Client: The target is S-adenosylmethionine decarboxylase from Deinococcaceae: MTGFADYGLAEGGRWVAEIYGCDFATIENLEVVKEAMTTAVVELGSDPATIHSVFHKFEPQGLSGSVMSPVALVTIHTWPEDNASATLDLYFYRSNVNPEAVIRKLTAAFGAQDTDHYHLWRGARRERNADGTLKELPHGGQDK

The starting minibinder is: MLEIDISKFKNGSAVKIEDPDPPPRGAATFFAELGKQKYLVFIATTLKGDIYVAVFKLDDIDDEIFSNNEVYKVN

Folding the sequences together gives this model.
């Protein structure tokens, strides 16, 4: 099995992204952000009928929101006034979906000029070598 | 010290909290449960150090959403 060819597909995880230089009008627009995040949750394998979302737009600017399903959760917090920046948190629990492709599409929809993101492996099983030491996990990539 | 009674929030409204020693810009999101009522909570701060808390009641939501995520019980 070439598990590295299917990055992020074997087990669930958390992706954390810091994005900057987004299109100001886009990340200030609650309906646009909600639609983009809902699309991402569907692409992560969610049945649309199970999706719930909550959003709040702060005064004078900025918004927070989460779109959630039994298999995925995407959360955003924006600071349009601070270099049109945002944080994205993505949890996923399906083994046959490429979350990196979904995240890149989502950040492109916001017009991000710079992105830092990290993949945190969660719930990984550790197998043991014959000598009792733990086998090395596959390298989870940080990707810019 | 931040003390918040989430049961008193209007669903989806935010409360501004003054903090004399505010943190730098940041945010947090978490699920909470008080009795049988489930909530989602946003905490966000501004560049000026204001803290906002927004609370949503989660009704008729799929139980698997909660089983797959950390939930804080509130007294």
């Amino acid at each position: 099995m070439t598990g590295f060819a299917d990055y992020g597909l074997a087990e669930g995880g958390r992706w954390v992204a810091e994005i900057y230089g987004c299109d100001f009008a886009t990340i200030e627009n609650l309906e646009v952000v909600k639609e983009a995040m809902t699309t991402a949750v569907v692409e992560l394998g969610s049945d649309p009928a199970t999706i719930h979302s909550v959003f709040h737009k702060f005064e004078p600017q900025g918004l927070s929101g989460s779109v959630m399903s039994p298999v995925a959760l995407v959360t955003i917090h924006t600071w349009p006034e601070d270099n049109a920046s945002a944080t994205l948190d993505l949890y996923f629990y399906r083994s046959n979906v490429n979350p990196e492709a979904v995240i890149r599409k989502l950040t492109a929809a916001f017009g991000a000029q710079d992105t830092d993101h990290y993949h945190l492996w969660r719930g990984a099983r550790r197998e043991r070598n014959a000598d009792g030491t733990l086998k090395e996990l596959p390298h989870g990539g940080q990707d810019k | 010290m931040l003390e918040i009674d989430i049961s008193k929030f209007k669903n989806g409204s935010a409360v501004k909290i003054e903090d004399p020693d505010p943190p730098p810009r940041g945010a947090a999101t978490f699920f909470a449960e008080l009795g049988k009522q489930k909530y989602l909570v946003f905490i966000a701060t501004t560049l000026k150090g204001d803290i906002y808390v927004a609370v949503f009641k989660l009704d008729d939501i799929d139980d698997e959403i909660f089983s797959n995520n950390e939930v804080y019980k509130v007294n």

Where does it sit?

Consultant: Across a target sheet bearing Val54, His56, Met68, His77 and Trp79, and loops bearing Phe58, Pro70, Glu81, Asp82 and Tyr93. Every structure and binding effect here is a model's prediction, untested by experiment.

Client: Each candidate mutates the template, the best binder so far. What about Ser13Lys, where a loop serine grazes target His56?

Consultant: It comes out behind in the prediction, with no reliable pose to explain why.

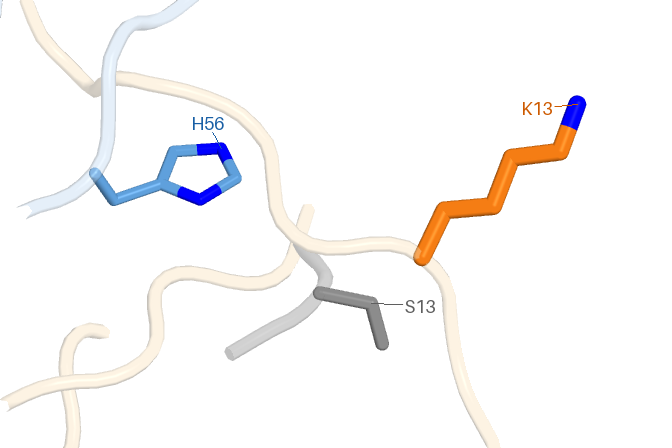
Ser13Lys overlaid on the template's pose near target His56, with the old side chain gray, the new orange and target residues blue. The close-ups each come from a single predicted structure, whose polar contacts are dashed; a bond that most other predictions lack is treated as absent in the text.

Client: And Asp60His? That loop aspartate brushes target His52.

Consultant: Computed binding is about unchanged, so the template stays. The histidine finds no lasting contact, suggesting this side chain matters little.

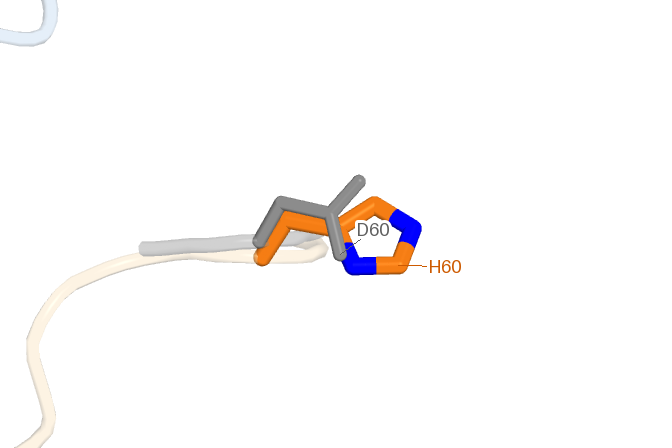
Asp60His, with no target residue close enough to draw.

Client: Leu58Val with Asn68Val? Leu58 skims target Val54; helix residue Asn68 hydrogen-bonds to target Tyr93 and the Pro70 backbone.

Consultant: The pair is expected to reduce affinity, and the pose is uncertain. Valine lacks asparagine's hydrogen-bonding amide, though either mutation could be responsible.

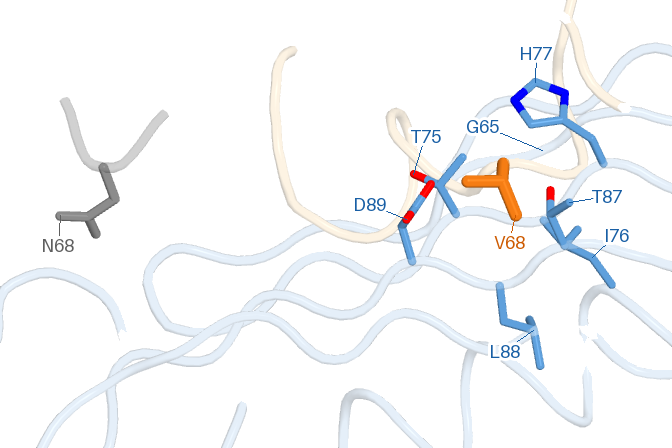
Asn68Val overlaid on the template's pose, with target residues including Thr75, His77 and Asp89.

Client: Ala54Val, Ile65Thr and Asn68Arg? Besides Asn68's bonds, Ala54 touches target His56, and Ile65 target Met68, Ser69 and Pro70.

Consultant: Computed binding goes down, with no dependable pose. Making a hydrophobic contact polar may hurt, but the three effects can't be separated.

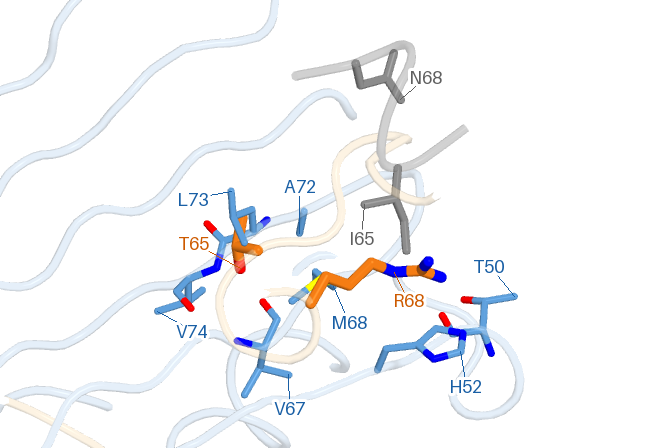
Ile65Thr and Asn68Arg overlaid on the template's pose, near target Thr50, His52 and Met68.

Client: Ile61Val alone? This loop isoleucine rests against target His52 and Met68.

Consultant: That candidate falls behind in the prediction. Its placement is unclear, but one carbon fewer may leave the patch underfilled.

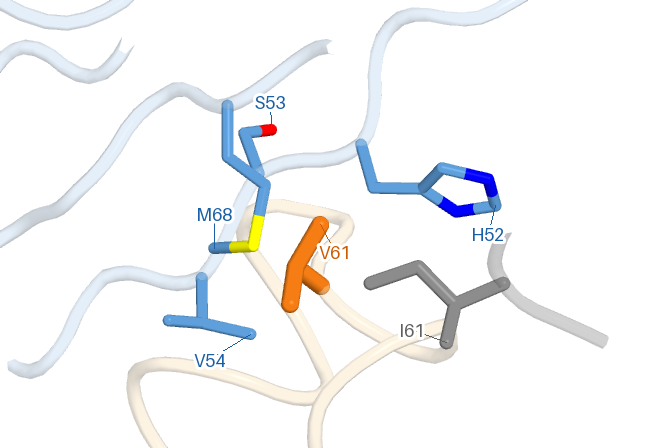
Ile61Val overlaid on the template's pose, near target His52 and Met68.

Client: Leu40Phe, where the second strand meets target Val54?

Consultant: The prediction is about level, and the template stays. The ring may be tolerated, though no trustworthy pose shows how.

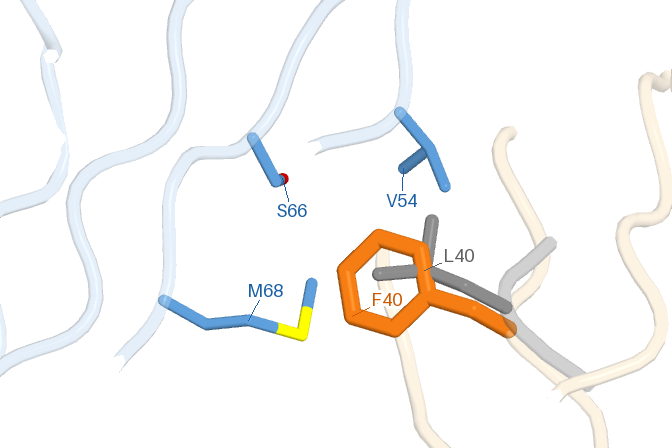
Leu40Phe beside target Val54, Ser66 and Met68.

Client: Phe31Trp? The first-strand phenylalanine lies against target Met68 and Leu73.

Consultant: Expect reduced affinity. The pose is unresolved; perhaps the larger indole crowds this hydrophobic patch.

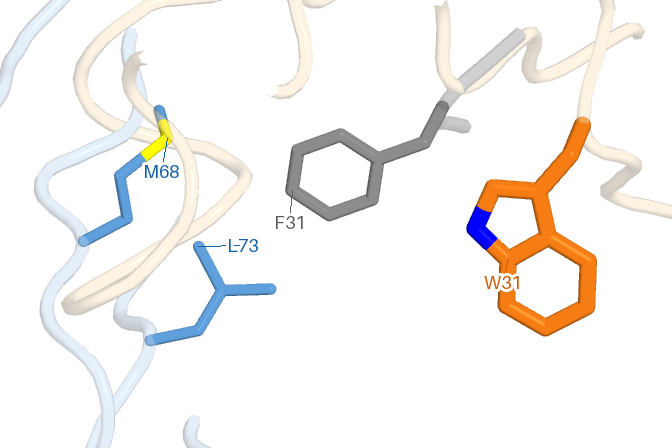
Phe31Trp overlaid on the template's pose, near target Met68 and Leu73.

Client: Arg25Trp, Ile43Thr and Ile61Arg? Loop residue Arg25 engages target Trp79, Asp82 and Ser85, Ile43 grazes target His77, and Ile61 covers target His52 and Met68.

Consultant: Together they come out behind in the prediction, without a convincing pose. Losing the salt bridge to target Asp82 or putting charge beside target Met68 could each contribute.

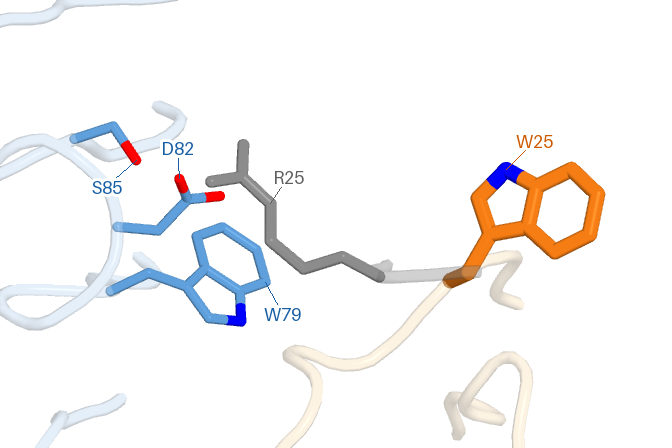
Arg25Trp overlaid on the template's pose, near target Trp79, Asp82 and Ser85.

Client: Ser13Lys, Thr46Arg and Asp62Pro? Ser13 grazes target His56, second-strand Thr46 has no stable contact, and loop residue Asp62 touches target Pro70.

Consultant: Computed binding goes up, making this the template. Arg46 forms a salt bridge with target Glu81 and hydrogen-bonds to the target's Gln61 backbone. Pro62 meets target His52, while Lys13 holds no contact. Charge pairing or a stiffer loop may help, but neither is isolated.

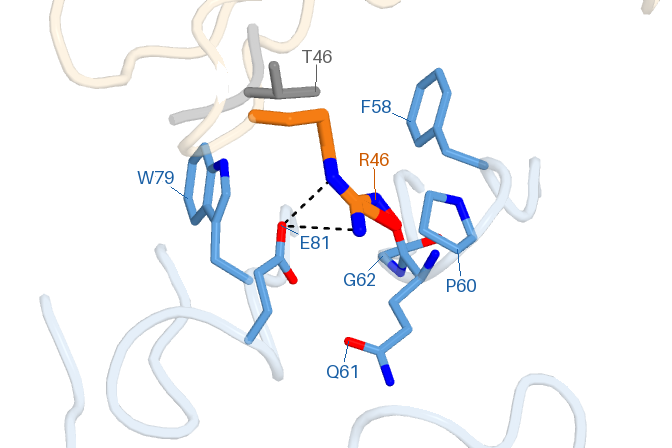
Thr46Arg with target Phe58, Gln61, Trp79 and Glu81.

Client: Arg46His with Asn68Val, replacing the partners of target Glu81 and Tyr93?

Consultant: This is expected to reduce affinity. Both newcomers only skim the target, and the lost polar bonds at either end of the site may be why.

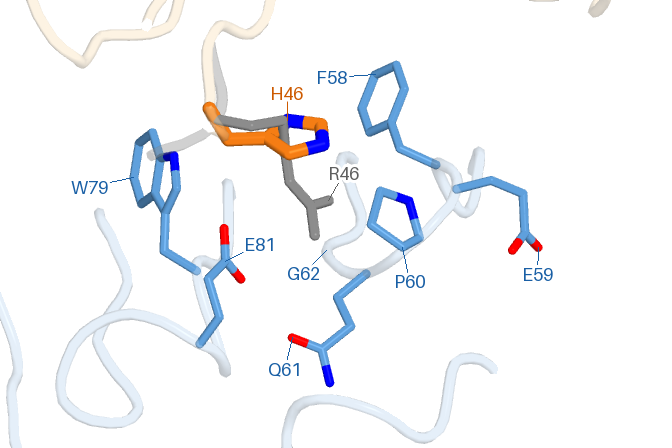
Arg46His with target Phe58, Gln61, Trp79 and Glu81.

Client: Ala54Val by itself, where the third strand touches target His56?

Consultant: It comes out ahead in the prediction and becomes the template. The valine keeps target His56 and also reaches target Phe58, probably filling space between the rings. Its earlier setback may have come from the accompanying mutations.

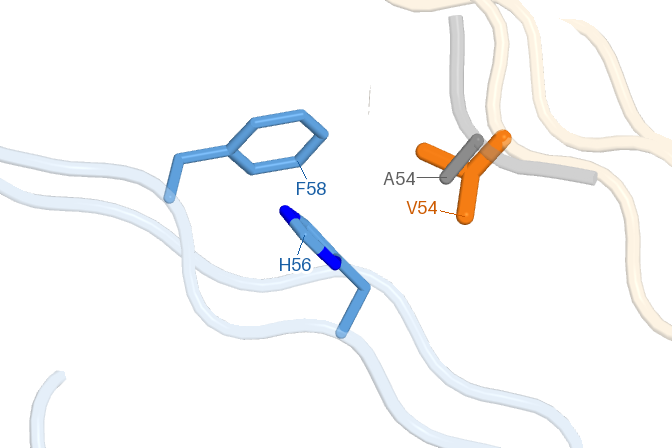
Ala54Val with target His56 and Phe58.

Client: Arg46Gly, Asp60Trp and Asn69Tyr? Arg46 now also lies against target Phe58 and Trp79; Asp60 hydrogen-bonds through backbone to target His52, and loop residue Asn69 bonds to target Tyr93.

Consultant: Down goes computed binding. Trp60 reaches target His52 and Met68, and Tyr69 target Leu73 and Tyr91, but Gly46 hardly touches anything. Binder Phe31, Leu40 and Ile61 each lose a contact, so the new rings may disturb existing packing.

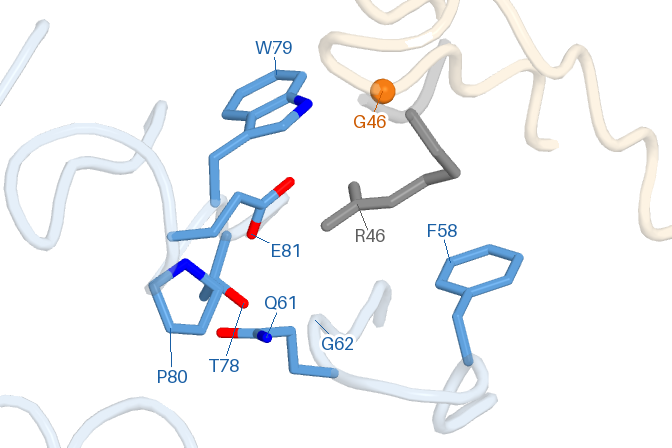
Arg46Gly with target Phe58, Trp79 and Glu81.

Client: Thr45Ile, Arg46His and Phe56Tyr? Thr45 makes a backbone bond to target Trp79, Arg46 pairs with target Glu81, and third-strand Phe56 contacts target Val54 and Phe55.

Consultant: Predicted affinity holds about steady; the template stays. Ile45 keeps the backbone bond, His46 rests on target Phe58, and Tyr56 hydrogen-bonds to target His56 and the Phe55 backbone. Binder Phe42 shifts its contacts, and gains may offset losses.

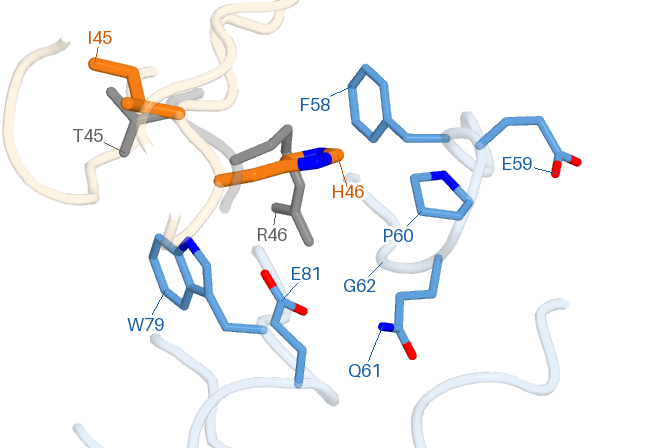
Arg46His and Thr45Ile with target Phe58, Trp79 and Glu81.

Client: Arg46Asn alone, replacing the residue spanning target Phe58, Trp79 and Glu81?

Consultant: Computed binding scarcely moves, and Arg46 stays. Asparagine only brushes target Trp79 and Glu81, so the salt bridge appears dispensable despite its good chemistry.

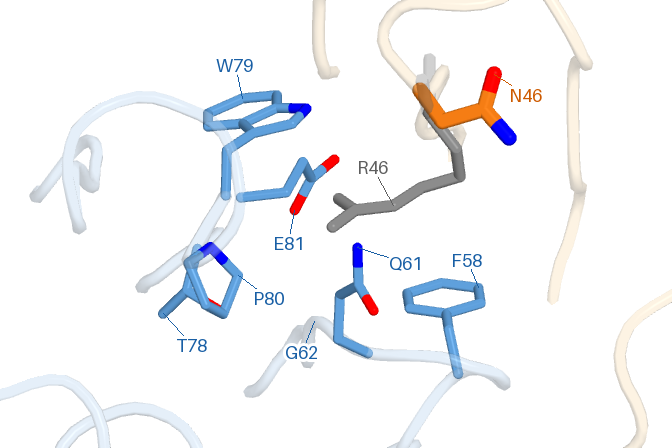
Arg46Asn with target Phe58, Trp79 and Glu81.

Client: Gly26Ser with Ile65Val? First-strand Gly26 grazes target Trp79; helix residue Ile65 contacts target Met68, Ser69 and Pro70.

Consultant: These are expected to enhance affinity, and both enter the template. Ser26 remains marginal, and Val65 keeps target Met68 and Ser69. Binder Ile61 settles against target Met68, while Pro62 moves from target His52 to Pro70. A smaller hydrophobe may let its neighbors seat better, though serine could contribute.

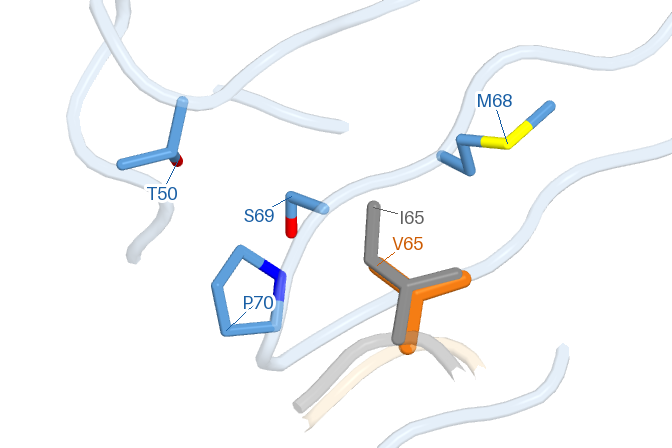
Ile65Val with target Thr50, Met68, Ser69 and Pro70.

Client: Ala27Gly? That first-strand methyl sits against target His77 and Trp79.

Consultant: The prediction is essentially a tie, leaving Ala27 in place. Glycine barely reaches either ring, so the methyl seems to add little.

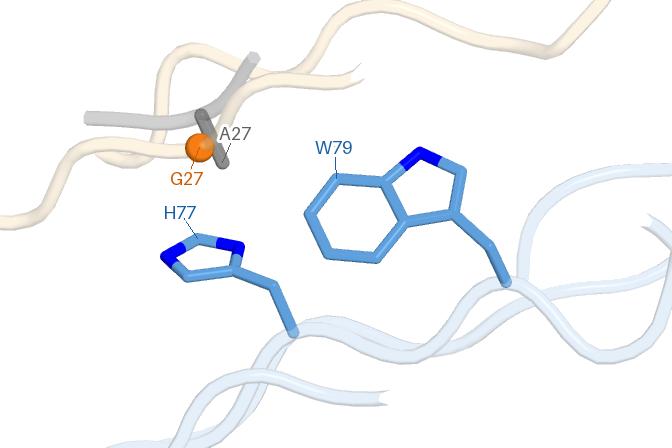
Ala27Gly with target His77 and Trp79.

Client: Ser26Tyr, Asn68Gln and Asn69Asp? Ser26 skims target Trp79, Asn68 bonds to target Pro70 and Tyr93, and Asn69 lightly touches target Leu73, Tyr91 and Tyr93.

Consultant: The candidate ends up behind in the prediction. Tyr26 remains marginal, Gln68 only grazes target Tyr91, and Asp69 has no lasting contact. Glutamine's longer amide may miss asparagine's partners, though it isn't changed alone.

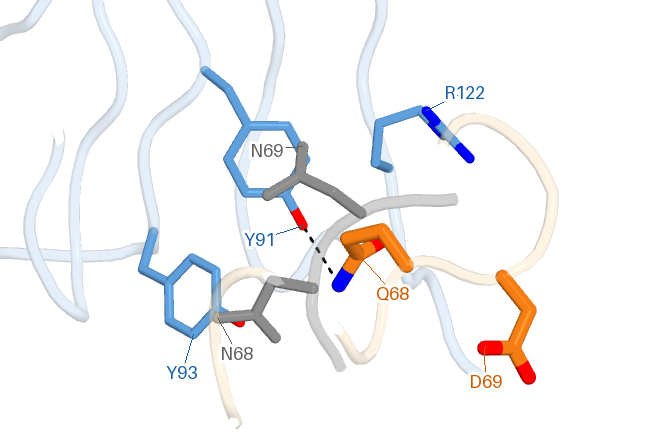
Asn68Gln and Asn69Asp, with the old binder overlaid on the new pose, near target Tyr91, Tyr93 and Arg122.

Client: Arg46Asn, Leu47Ala and Phe56Tyr? Arg46 pairs with target Glu81, loop residue Leu47 leans on target Glu81 and Asp82, and Phe56 on target Val54 and Phe55.

Consultant: Computed binding drops. Tyr56 makes its hydrogen bonds again, but Asn46 and Ala47 barely reach the target. Since the other two mutations appeared in neutral candidates, suspicion falls on Leu47Ala, or on shortening both neighbors together.

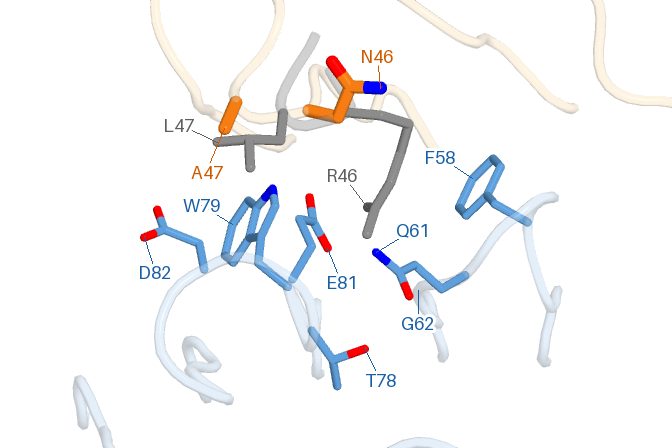
Arg46Asn and Leu47Ala with target Trp79, Glu81 and Asp82.

Client: Pro23Lys, Leu40Met and Ala44Val? Loop residue Pro23 has no stable contact, Leu40 now just brushes target Val54, Ser66 and Met68, and second-strand Ala44 touches target Phe58.

Consultant: This comes out ahead in the prediction and becomes the template. Met40 rests against target Val54, Val44 keeps target Phe58, and Lys23 makes no steady contact. Binder Phe42 gives up target Val54 and Ser66. Fuller hydrophobic packing may explain the gain, but the credit can't be divided.

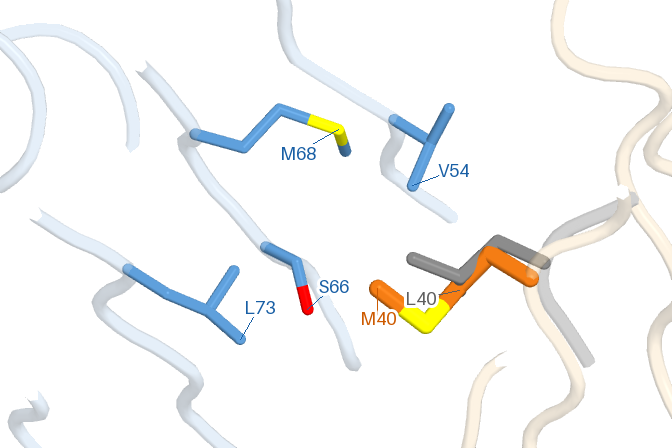
Leu40Met with target Val54, Ser66, Met68 and Leu73.

Client: Which design is best overall?

Consultant: That last candidate, far ahead of the start in the prediction and with a confidently modelled interface: MLEIDISKFKNGKAVKIEDPDPKPRSAATFFAELGKQKYMVFIVTRLKGDIYVVVFKLDDIPDEVFSNNEVYKVN

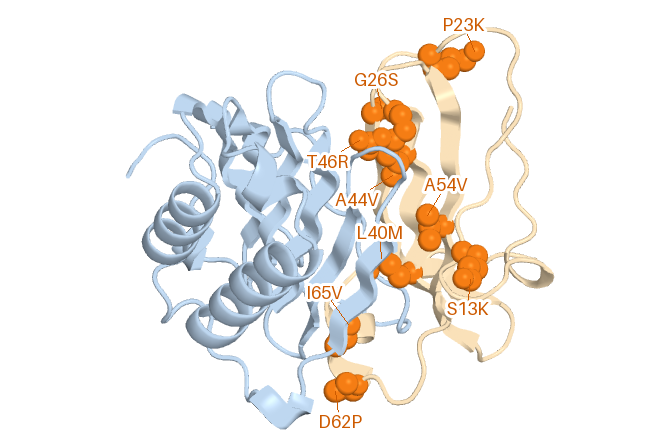
The final complex, target pale blue and binder pale orange, with side chains that differ from the start as orange spheres.

Client: So what does this target want?

Consultant: The predictions favor well-fitted hydrophobic side chains across its sheet. Binder Val44 and Val54 sit against target Phe58, with position 54 the only gain traced to a single mutation. Binder Met40 and Phe56 cover target Val54, Phe42 meets target His77, and Phe31, Ile61 and Val65 surround target Met68.

At the edges, they favor keeping binder Asn68 for target Pro70 and Tyr93, and Arg25 and Leu47 by target Asp82, although these were changed only in combinations. Backbone bonds from binder Gly12 to target His56 and from Thr45 to target Trp79 also feature in the final interface, while positions 27, 46 and 60 allow some variation.

They disfavor tryptophan at binder position 31, valine at 61, shortening 46 and 47 together, and adding large rings at 60 and 69 while stripping 46 to glycine.